# Fitting an antibody to the helix and strands of a DUF4926 protein

A lone cysteine sits on a helix of our target, a DUF4926 domain-containing protein from Nostocales, with antibody side chains gathered around it. The light chain of our starting Fv covers this helix, while the heavy chain meets the neighbouring strands. Nothing here is measured: every structure and outcome is a computed prediction.

Target sequence: MSELPKEYAMVHIYVATKEREPIVIKGNAEGLCVLINALVSAIAFSDGTAEIFDGKAEFYEVIVRLVNTHEELAPLPYKNVQQ

Starting antibody: VH: EVQLQESGPSLVKPSQTLSLTCSVTGDSVSRRRRSWIRKFPGNKLEYMGYITRSGSTVYHPSLKSRISITRDTSKNQYYLQLNSVTTEDTATYYCASYNGLVWGAGTTVTVSS VL: DIVLTQSPATLSVTPGDSVSLSCRASQSLAIGLHWYQQKSHESPRLLIKYAMLRSSGIPSRFSGSGSGTDFTLSINSVETEDFGMYFCQQSLSKIRTFGGGTKLEIK

Predicted structure:
């Protein structure tokens, strides 16, 4: 198929839909770089953001936060799937 | 194609307010971070600040008491207001977006009596 | 503020020479350093993103390297259209800052 654009940060983040499935991040080089920068900014300044596109050119802000307590980390990012 | 164009006065007197407009074409003004950057005589650049998608603003600390960046989605424009200017504010002013990929042509503002 | 110190202030070279421009940061940026070119009477042009990624349409003679506090822009075989100002800029802090610039001029 066609190549991803090189001038925009393209990123998809797939959370697990079932227990023990991996979380997958896909992105072009710029997309991965904006995520790295946001992660490092959060470590340095407690908060970091990245602006990304998805495959339909929808625009998102990724928010990264440094937290230090279980209360801040909560709630769990998944729920127990019944069925 | 996305384009940015600055407009405003070329001469402002000291103590007055400098007001500049950036007209955006090819994209919605509220869809991206929108920045103001200036270049002083002597080829020094200053990142003045920006307005985010959500409308929050970030300003260089040296300008924080004097600067305002706003936008008007209906006109597809965003604005720079710099209060209480001095001759040290003489510069070429640029609007910029897309993390520095897209720039306006720049507008030179002289602050002089 | 994160201070970026560029050196040298001026480079005088002959077309065909290869040059390296330095940018040093007052604290680690990891990869959050970008390079711009500005020619006389033109707007700045983004060359390199995140220390090493060439922006779209930038010739391969431009390359970036480094991480942390020390960054380098390399121009292999300078061409006549390359003369002008070069600035580094950091995006790690919400308060973006530029370096003082390096002027690349013809000898």
């Amino acid at each position: 198929m066609s190549e991803l654009p090189k001038e925009y940060a393209m990123v998809h983040i797939y959370v697990a839909t079932k227990e023990r499935e991996p979380i997958v991040i896909k992105g072009n080089a710029e997309g991965l770089c904006v995520l790295i920068n946001a992660l490092v900014s959060a470590i340095a300044f407690s908060d970091g953001t990245a602006e990304i596109f998805d495959g339909k050119a929808e625009f998102y802000e990724v928010i990264v936060r440094l937290v230090n307590t279980h209360e801040e980390l909560a709630p769990l990012p998944y729920k127990n799937v019944q069925q | 194609e996305v384009q940015l164009q600055e407009s405003g006065p070329s001469l402002v007197k000291p103590s007055q307010t400098l007001s500049l407009t950036c007209s955006v074409t090819g994209d919605s003004v509220s869809r991206r971070r929108r920045s103001w950057i200036r270049k002083f005589p002597g080829n020094k650049l200053e990142y003045m600040g920006y307005i985010t998608r959500s409308g929050s603003t970030v300003y260089h600390p040296s300008l924080k008491s004097r600067i305002s960046i706003t936008r008007d989605t209906s006109k597809n424009q965003y604005y720079l207001q710099l209060n209480s200017v001095t001759t040290e504010d003489t510069a070429t002013y640029y609007c910029a977006s897309y993390n520095g990929l897209v720039w306006g042509a720049g507008t030179t503002v002289t602050v002089s009596s | 503020d994160i201070v970026l110190t560029q050196s040298p202030a001026t480079l005088s070279v002959t077309p065909g020479d290869s040059v390296s421009l330095s940018c040093r940061a007052s604290q680690s940026l990891a990869i959050g350093l970008h390079w711009y070119q500005q020619k006389s009477h033109e707007s700045p042009r983004l060359l390199i993103k995140y220390a090493m990624l060439r922006s779209s349409g930038i010739p391969s003679r431009f390359s970036g390297s480094g991480s942390g506090t020390d960054f380098t822009l390399s121009i292999n075989s300078v061409e006549t259209e390359d003369f002008g100002m070069y600035f580094c800029q950091q995006s790690l802090s919400k308060i973006r800052t530029f370096g003082g610039g390096t002027k690349l001029e013809i000898k």

Antibody residues carry H: or L: for the heavy or light chain, and target residues have no prefix. Numbering runs sequentially along each chain. Each design edits the running best and replaces it only if predicted to bind better.

## CDR-L1 and CDR-L3 along the helix

If we introduce L:Ala30Val and L:Ser93Asn, what we see is steady predicted binding. L:Val30 rests against Val40 as the alanine does, and L:Asn93 takes over the serine's contact with Phe45. Both positions seem to have room for a somewhat larger side chain, but neither finds a new partner. We keep the starting design.

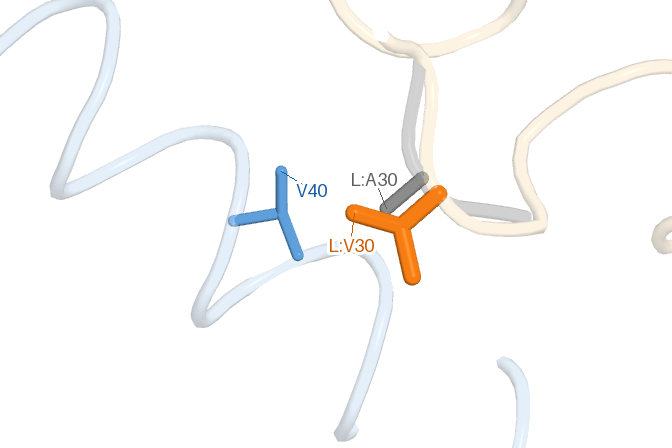
L:Ala30Val beside Val40, with the old side chain in gray, the new one in orange and target residues in blue. Dashes in these pictures mark polar contacts in a single prediction; the discussion ignores those that don't recur across predictions.

The next design carries L:Gly32Gln and L:Leu92Glu, and the computed verdict is strongly destabilizing for binding. In the running best, L:Gly32 just brushes Asn37, while L:Leu92 lies across Val40, Ser41 and Phe45 and hydrogen-bonds to Ser41 through its backbone. The variant cannot be placed reliably, so we can only infer the cause: a carboxylate may be costly to bury on this greasy patch, and glutamine may crowd the helix.

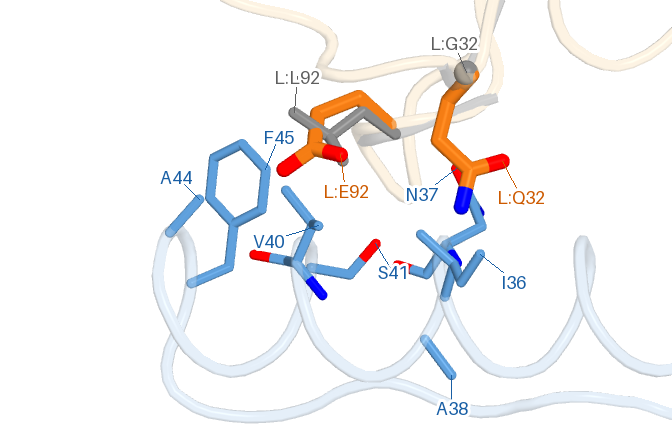
L:Leu92Glu and L:Gly32Gln near Asn37, Val40, Ser41 and Phe45, with the variant laid onto the earlier pose.

With L:Ser91Pro and L:Leu92Ser, the antibody is predicted to bind less readily. L:Ser91 normally makes a backbone hydrogen bond to Asn37, and proline could distort that stretch of loop. Serine also offers little of the nonpolar surface of L:Leu92. Both explanations are tentative, since no dependable pose emerges.

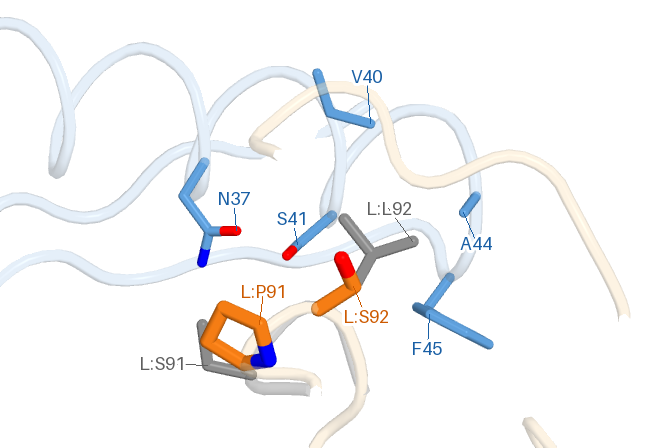
L:Leu92Ser and L:Ser91Pro overlaid on the earlier pose, near Asn37, Val40, Ser41 and Phe45.

## The aromatic strands and the middle of the helix

Predicted affinity after H:Arg32Ile and L:Ser93Ala is essentially unchanged. H:Arg32 lies against both Phe53 and Phe59, whereas isoleucine reaches only Phe59. Nearby, H:Arg53 gains a hydrogen bond to the Phe59 backbone, and L:Ala93 still meets Phe45. The gain and loss may cancel, and neither edit is kept.

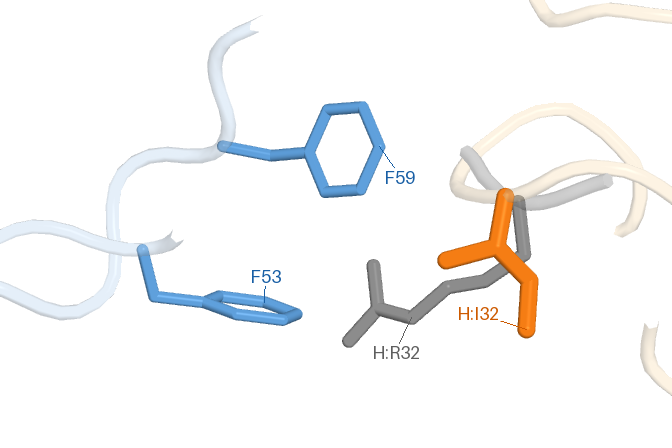
H:Arg32Ile beside Phe53 and Phe59.

The variant with H:Arg31Tyr and L:Gly32Ser is modelled to bind less tightly than the running best. The tyrosine preserves the arginine's hydrogen bond to the Ala57 backbone and adds contact with Phe59. The serine turns a glancing approach to Asn37 into a hydrogen bond. These contacts do not explain the decline, a reminder that added interactions need not improve a design.

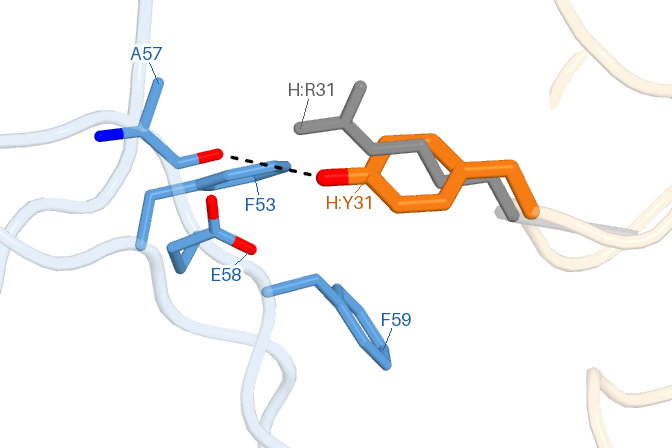
H:Arg31Tyr with Phe53, Ala57, Glu58 and Phe59.

If we introduce L:Tyr50Trp and L:Leu92Ser, we see much looser predicted binding. L:Tyr50 fits against Cys33, Val34 and Asn37, where the larger indole may not sit as well. The serine again removes the leucine's hydrophobic surface. The variant's placement is uncertain, and we cannot divide the loss between the edits.

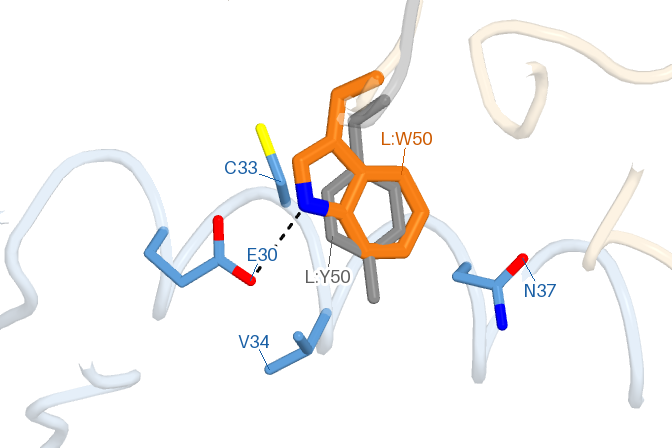
L:Tyr50Trp with Glu30, Cys33, Val34 and Asn37.

For H:Arg32Ile paired with H:Ser56Glu, the computed verdict is stabilizing for binding. Isoleucine again keeps Phe59 and lets go of Phe53, while neither H:Ser56 nor H:Glu56 has a lasting target contact. Elsewhere, H:Arg33 gains a backbone hydrogen bond to Glu51, and H:Leu101 settles against Glu7.

The same isoleucine brings no gain when paired with L:Ser93Ala, so we cannot credit it alone. The present pair may subtly change how the heavy chain sits. Both edits are carried forward in the new running best.

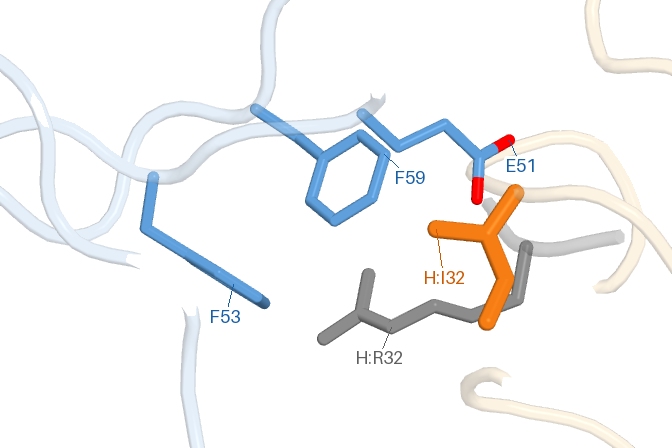
H:Arg32Ile with Glu51, Phe53 and Phe59.

## The N-terminal loop and the CDR-H1 contacts

With H:Arg31Ile and L:Ser56Arg, the antibody is expected to bind less readily. In the running best, H:Arg31 now lies along Phe53 and Phe59, but the shorter isoleucine only grazes Phe59. L:Arg56 turns the serine's contact with Glu7 into a salt bridge. Further off, L:Ile2 meets Phe45 and L:Ser91 gains a hydrogen bond to Asn37, while L:Leu92 loses its packing against Ser41. The lost packing may outweigh these additions.

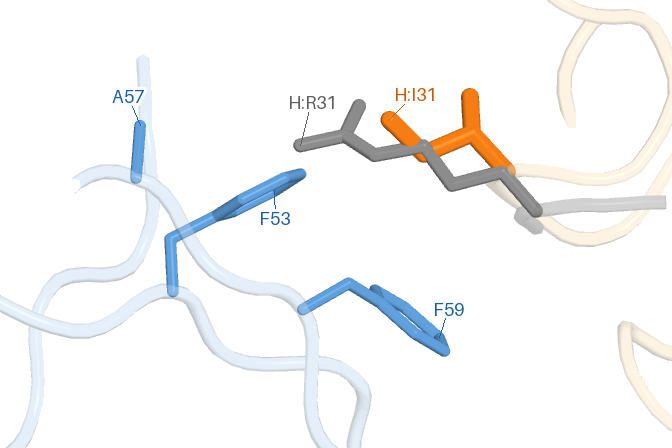
H:Arg31Ile with Phe53, Ala57 and Phe59.

Predicted affinity after H:Leu101Asn and L:Gly32His is sharply reduced. The leucine that leans on Glu7 becomes polar, and a ring replaces the glycine beside Asn37. There is no trustworthy pose to inspect. Still, glutamine, serine and histidine in place of L:Gly32 all appear in poorer designs, which suggests that this spot prefers no side chain, although each comes with a second edit.

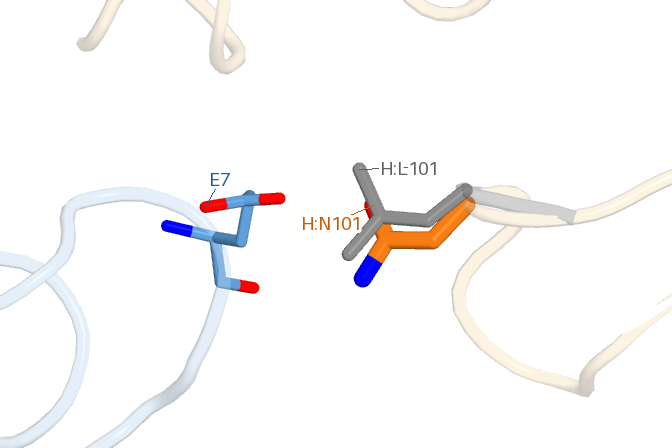
H:Leu101Asn near Glu7, with the variant superimposed on the earlier pose.

The variant with H:Ile32His and L:Ile31Thr is predicted to bind less tightly than the running best. Histidine touches Phe53 as well as Phe59, extending the isoleucine's reach. On the helix, however, L:Ile31 covers Cys33 and Ile36, and the smaller, more polar threonine makes no steady contact. Losing that hydrophobic cover is the likelier cause.

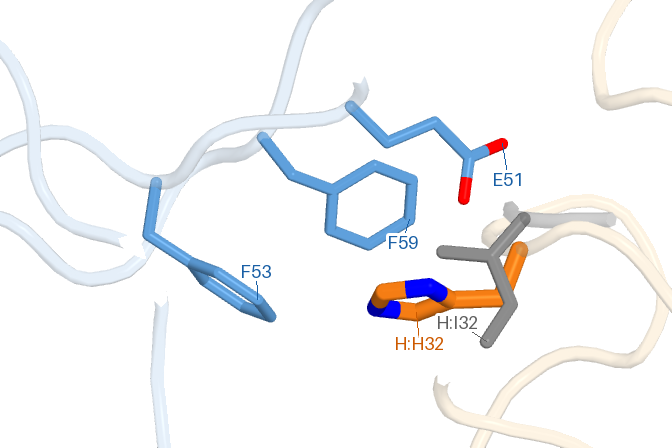
H:Ile32His with Glu51, Phe53 and Phe59.

## Around the acidic residues Glu30 and Glu51

If we introduce L:Lys49Pro and L:Leu53Val, the prediction is far looser binding. The framework residue L:Lys49 forms a salt bridge with Glu30 and a hydrogen bond to the Lys6 backbone, while L:Leu53 spans Ala29, Glu30 and Cys33. The variant has no well-defined pose. Proline removes the charge and may bend the approach to CDR-L2, and valine may be too short to reach the helix.

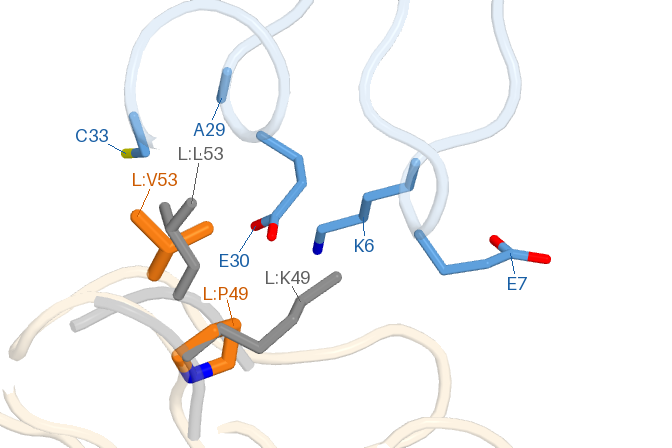
L:Leu53Val and L:Lys49Pro with Lys6, Glu7, Ala29, Glu30 and Cys33.

The next design combines H:Tyr98Arg and L:Ser91Val, with a computed verdict of stabilizing for binding. H:Tyr98 contacts Tyr8 and Phe53, yet the arginine finds no consistent partner. L:Val91 retains the hydrogen bond to Asn37, which uses the backbone and so needs no serine hydroxyl. Meanwhile, H:Arg31 slips off Phe59 and L:Ser56 draws back from Glu7. The contacts leave the improvement unexplained, but both edits join the running best.

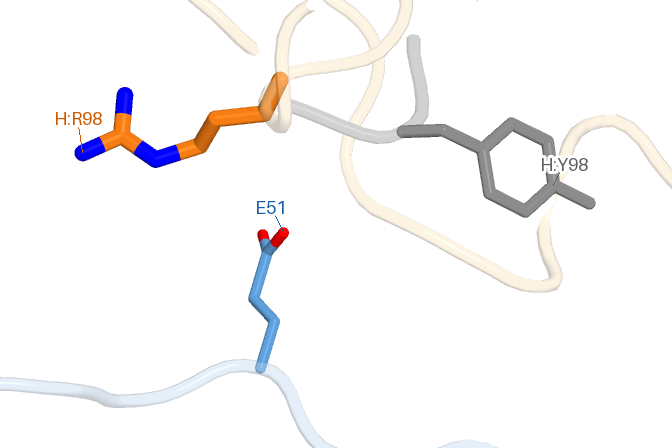
H:Tyr98Arg near Glu51, with the old binder laid onto the new pose.

With H:Asn99Ser and L:Leu53Val, the antibody is predicted to bind much less readily. Neither H:Asn99 nor its replacement holds on to the target. L:Val53 merely skims Cys33, giving up the leucine's fit against Ala29, Glu30 and Cys33. Valine is also hydrophobic but has a shorter reach, so length probably matters here. An indirect effect of the heavy-chain edit remains possible.

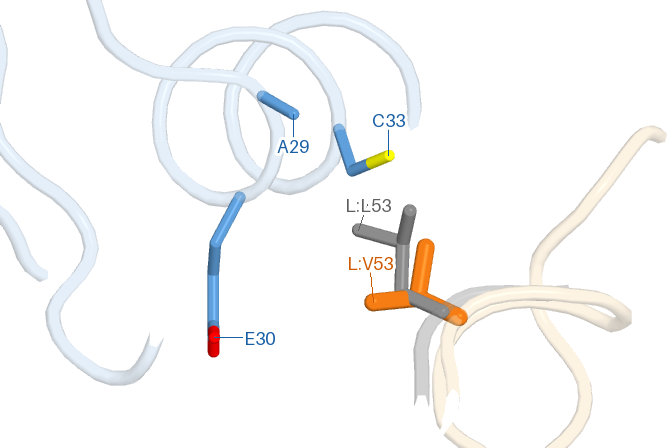
L:Leu53Val with Ala29, Glu30 and Cys33.

## The helix face from Glu30 to Phe45

Modelled affinity after L:Lys49His and L:Leu92Val is reduced. Histidine stays against Glu30 but lacks the lysine's salt bridge, as we would expect of a shorter, mostly uncharged side chain. Valine keeps Val40, Phe45 and the backbone hydrogen bond to Ser41, but no longer nestles against that serine. Either loss could contribute.

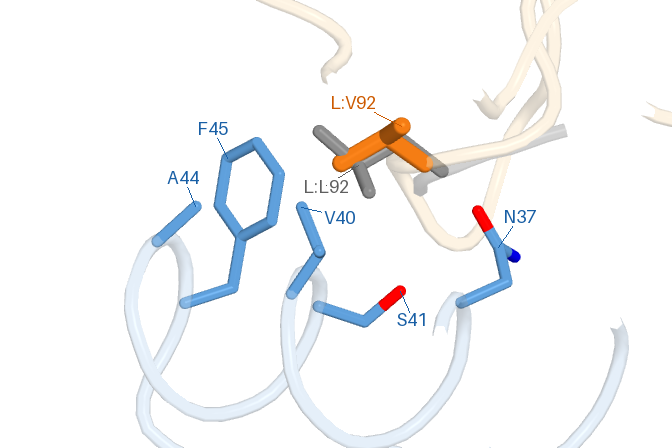
L:Leu92Val with Val40, Ser41, Ala44 and Phe45.

The variant with L:Tyr50Leu and L:Leu92Arg is computed to bind far less tightly than the running best. It gives up the aromatic ring over Cys33, Val34 and Asn37, and brings a positive charge to Val40 and Phe45. No reliable arrangement is found, plausibly because two separate holds on the helix are disturbed together.

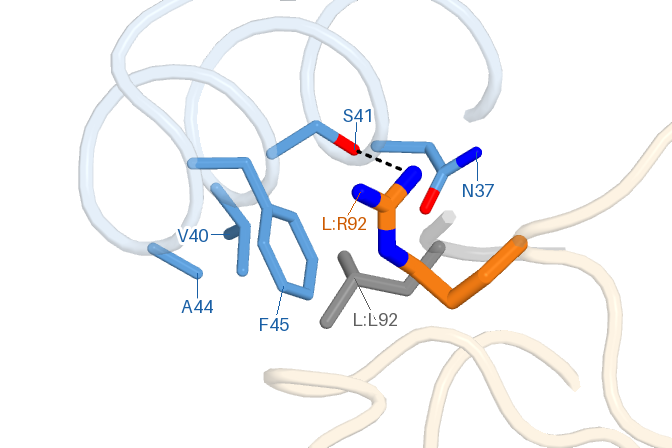
L:Leu92Arg with Asn37, Val40, Ser41 and Phe45.

If we introduce L:Tyr50Ser and L:Leu92Phe, we again see much looser predicted binding. Serine is too small to cover the tyrosine's footprint, and phenylalanine, although nonpolar, may be the wrong shape for the leucine's place. With the pose unresolved and both residues changed, we cannot tell whether phenylalanine alone would be tolerated.

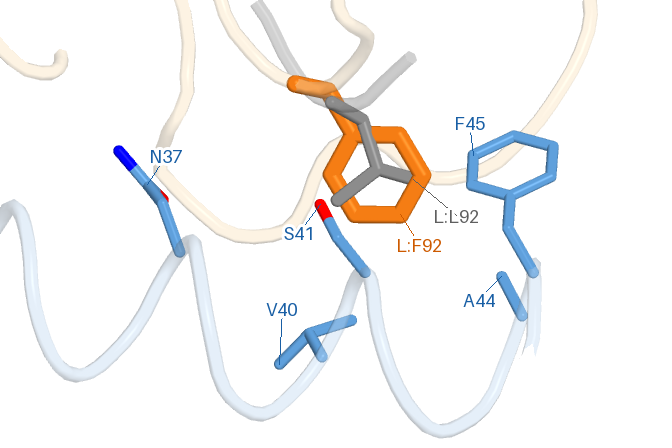
L:Leu92Phe with Val40, Ser41, Ala44 and Phe45.

## The strand glutamates and the rim of the site

For H:Arg33Tyr with L:Ser56Val, the computed verdict is stabilizing for binding. In the running best, H:Arg33 hydrogen-bonds to Thr49 and forms a salt bridge with Glu51. Tyrosine instead lies across Glu51, Phe59 and Glu61 and hydrogen-bonds to Glu61. Glu51 still has a positive partner, because H:Arg98, introduced earlier, now takes up the salt bridge.

On the light chain, L:Val56 rests against Lys6 and Glu7, where serine hardly reaches Glu7. Even charged residues have nonpolar stems that a ring or methyl group can cover. Broader packing with the charge pairing preserved may explain the gain, and both edits are carried forward.

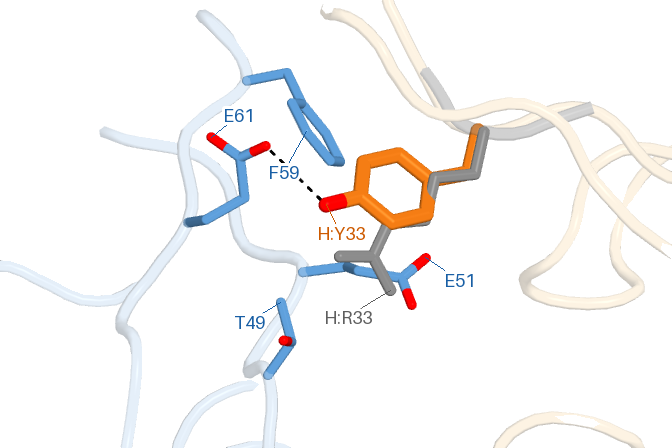
H:Arg33Tyr with Thr49, Glu51, Phe59 and Glu61.

With L:Arg54Lys and L:Ser93Glu, the antibody is expected to bind less readily. Neither L:Arg54 nor the lysine engages the target steadily, and L:Glu93 still touches Phe45. Elsewhere, H:Leu101 loses contact with Glu7. Since asparagine and alanine in place of L:Ser93 appear in neutral designs, the added charge may be unwelcome near Asp47, though the contacts do not show this directly. We discard both edits.

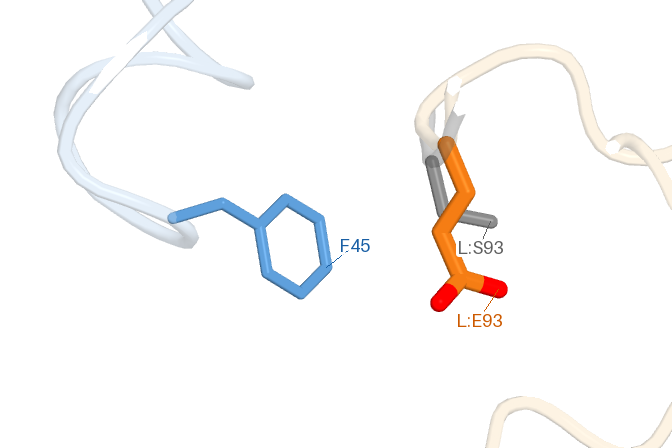
L:Ser93Glu beside Phe45.

## The whole interface

The best design overall carries H:Arg32Ile, H:Arg33Tyr, H:Ser56Glu, H:Tyr98Arg, L:Ser56Val and L:Ser91Val. It is predicted to bind far better than the start, and its interface is modelled with confidence.

Final antibody: VH: EVQLQESGPSLVKPSQTLSLTCSVTGDSVSRIYRSWIRKFPGNKLEYMGYITRSGETVYHPSLKSRISITRDTSKNQYYLQLNSVTTEDTATYYCASRNGLVWGAGTTVTVSS VL: DIVLTQSPATLSVTPGDSVSLSCRASQSLAIGLHWYQQKSHESPRLLIKYAMLRSVGIPSRFSGSGSGTDFTLSINSVETEDFGMYFCQQVLSKIRTFGGGTKLEIK

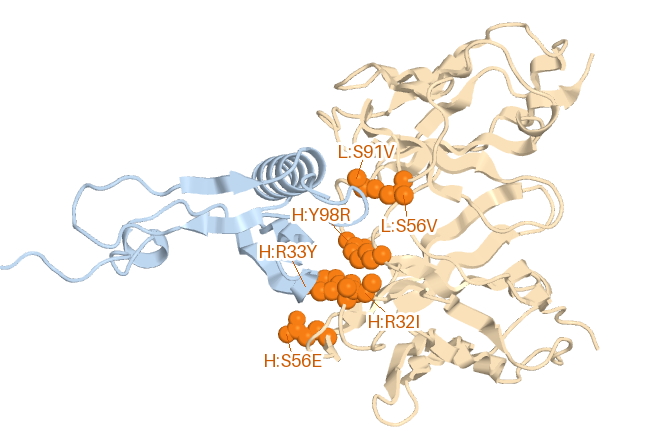
The final complex, with the target in pale blue, the antibody in pale orange and side chains that differ from the start as orange spheres.

Because the edits come in pairs, preferences at single positions are inferences. Along the helix, the predictions favor keeping a closely fitted, largely hydrophobic surface: L:Ile31, L:Tyr50 and L:Leu53 around Cys33, and L:Leu92 against Val40 and Phe45. Backbone hydrogen bonds from L:Val91 and L:Leu92 reach Asn37 and Ser41. Lysines flank this surface, with L:Lys94 pairing with Asp47 and L:Lys49 meeting the Lys6 backbone, or Glu30 in earlier designs.

On the strands, the predictions favor the long H:Arg31 and nonpolar H:Ile32 at the Phe53 and Phe59 patch, and an aromatic hydrogen-bonding residue, H:Tyr33, beside them. H:Arg98 and H:Arg53 supply positive partners for Glu51 and Glu61. At the N-terminal loop, nonpolar L:Val56 and H:Leu101 suit the surface around Glu7.

The predictions argue against shortening L:Leu53 or L:Ile31, replacing L:Tyr50 or L:Leu92, adding a side chain at L:Gly32, or putting proline at L:49 or L:91. Small uncharged substitutions appear tolerated at L:Ala30 and L:Ser93, but a negative charge at the latter looks best avoided.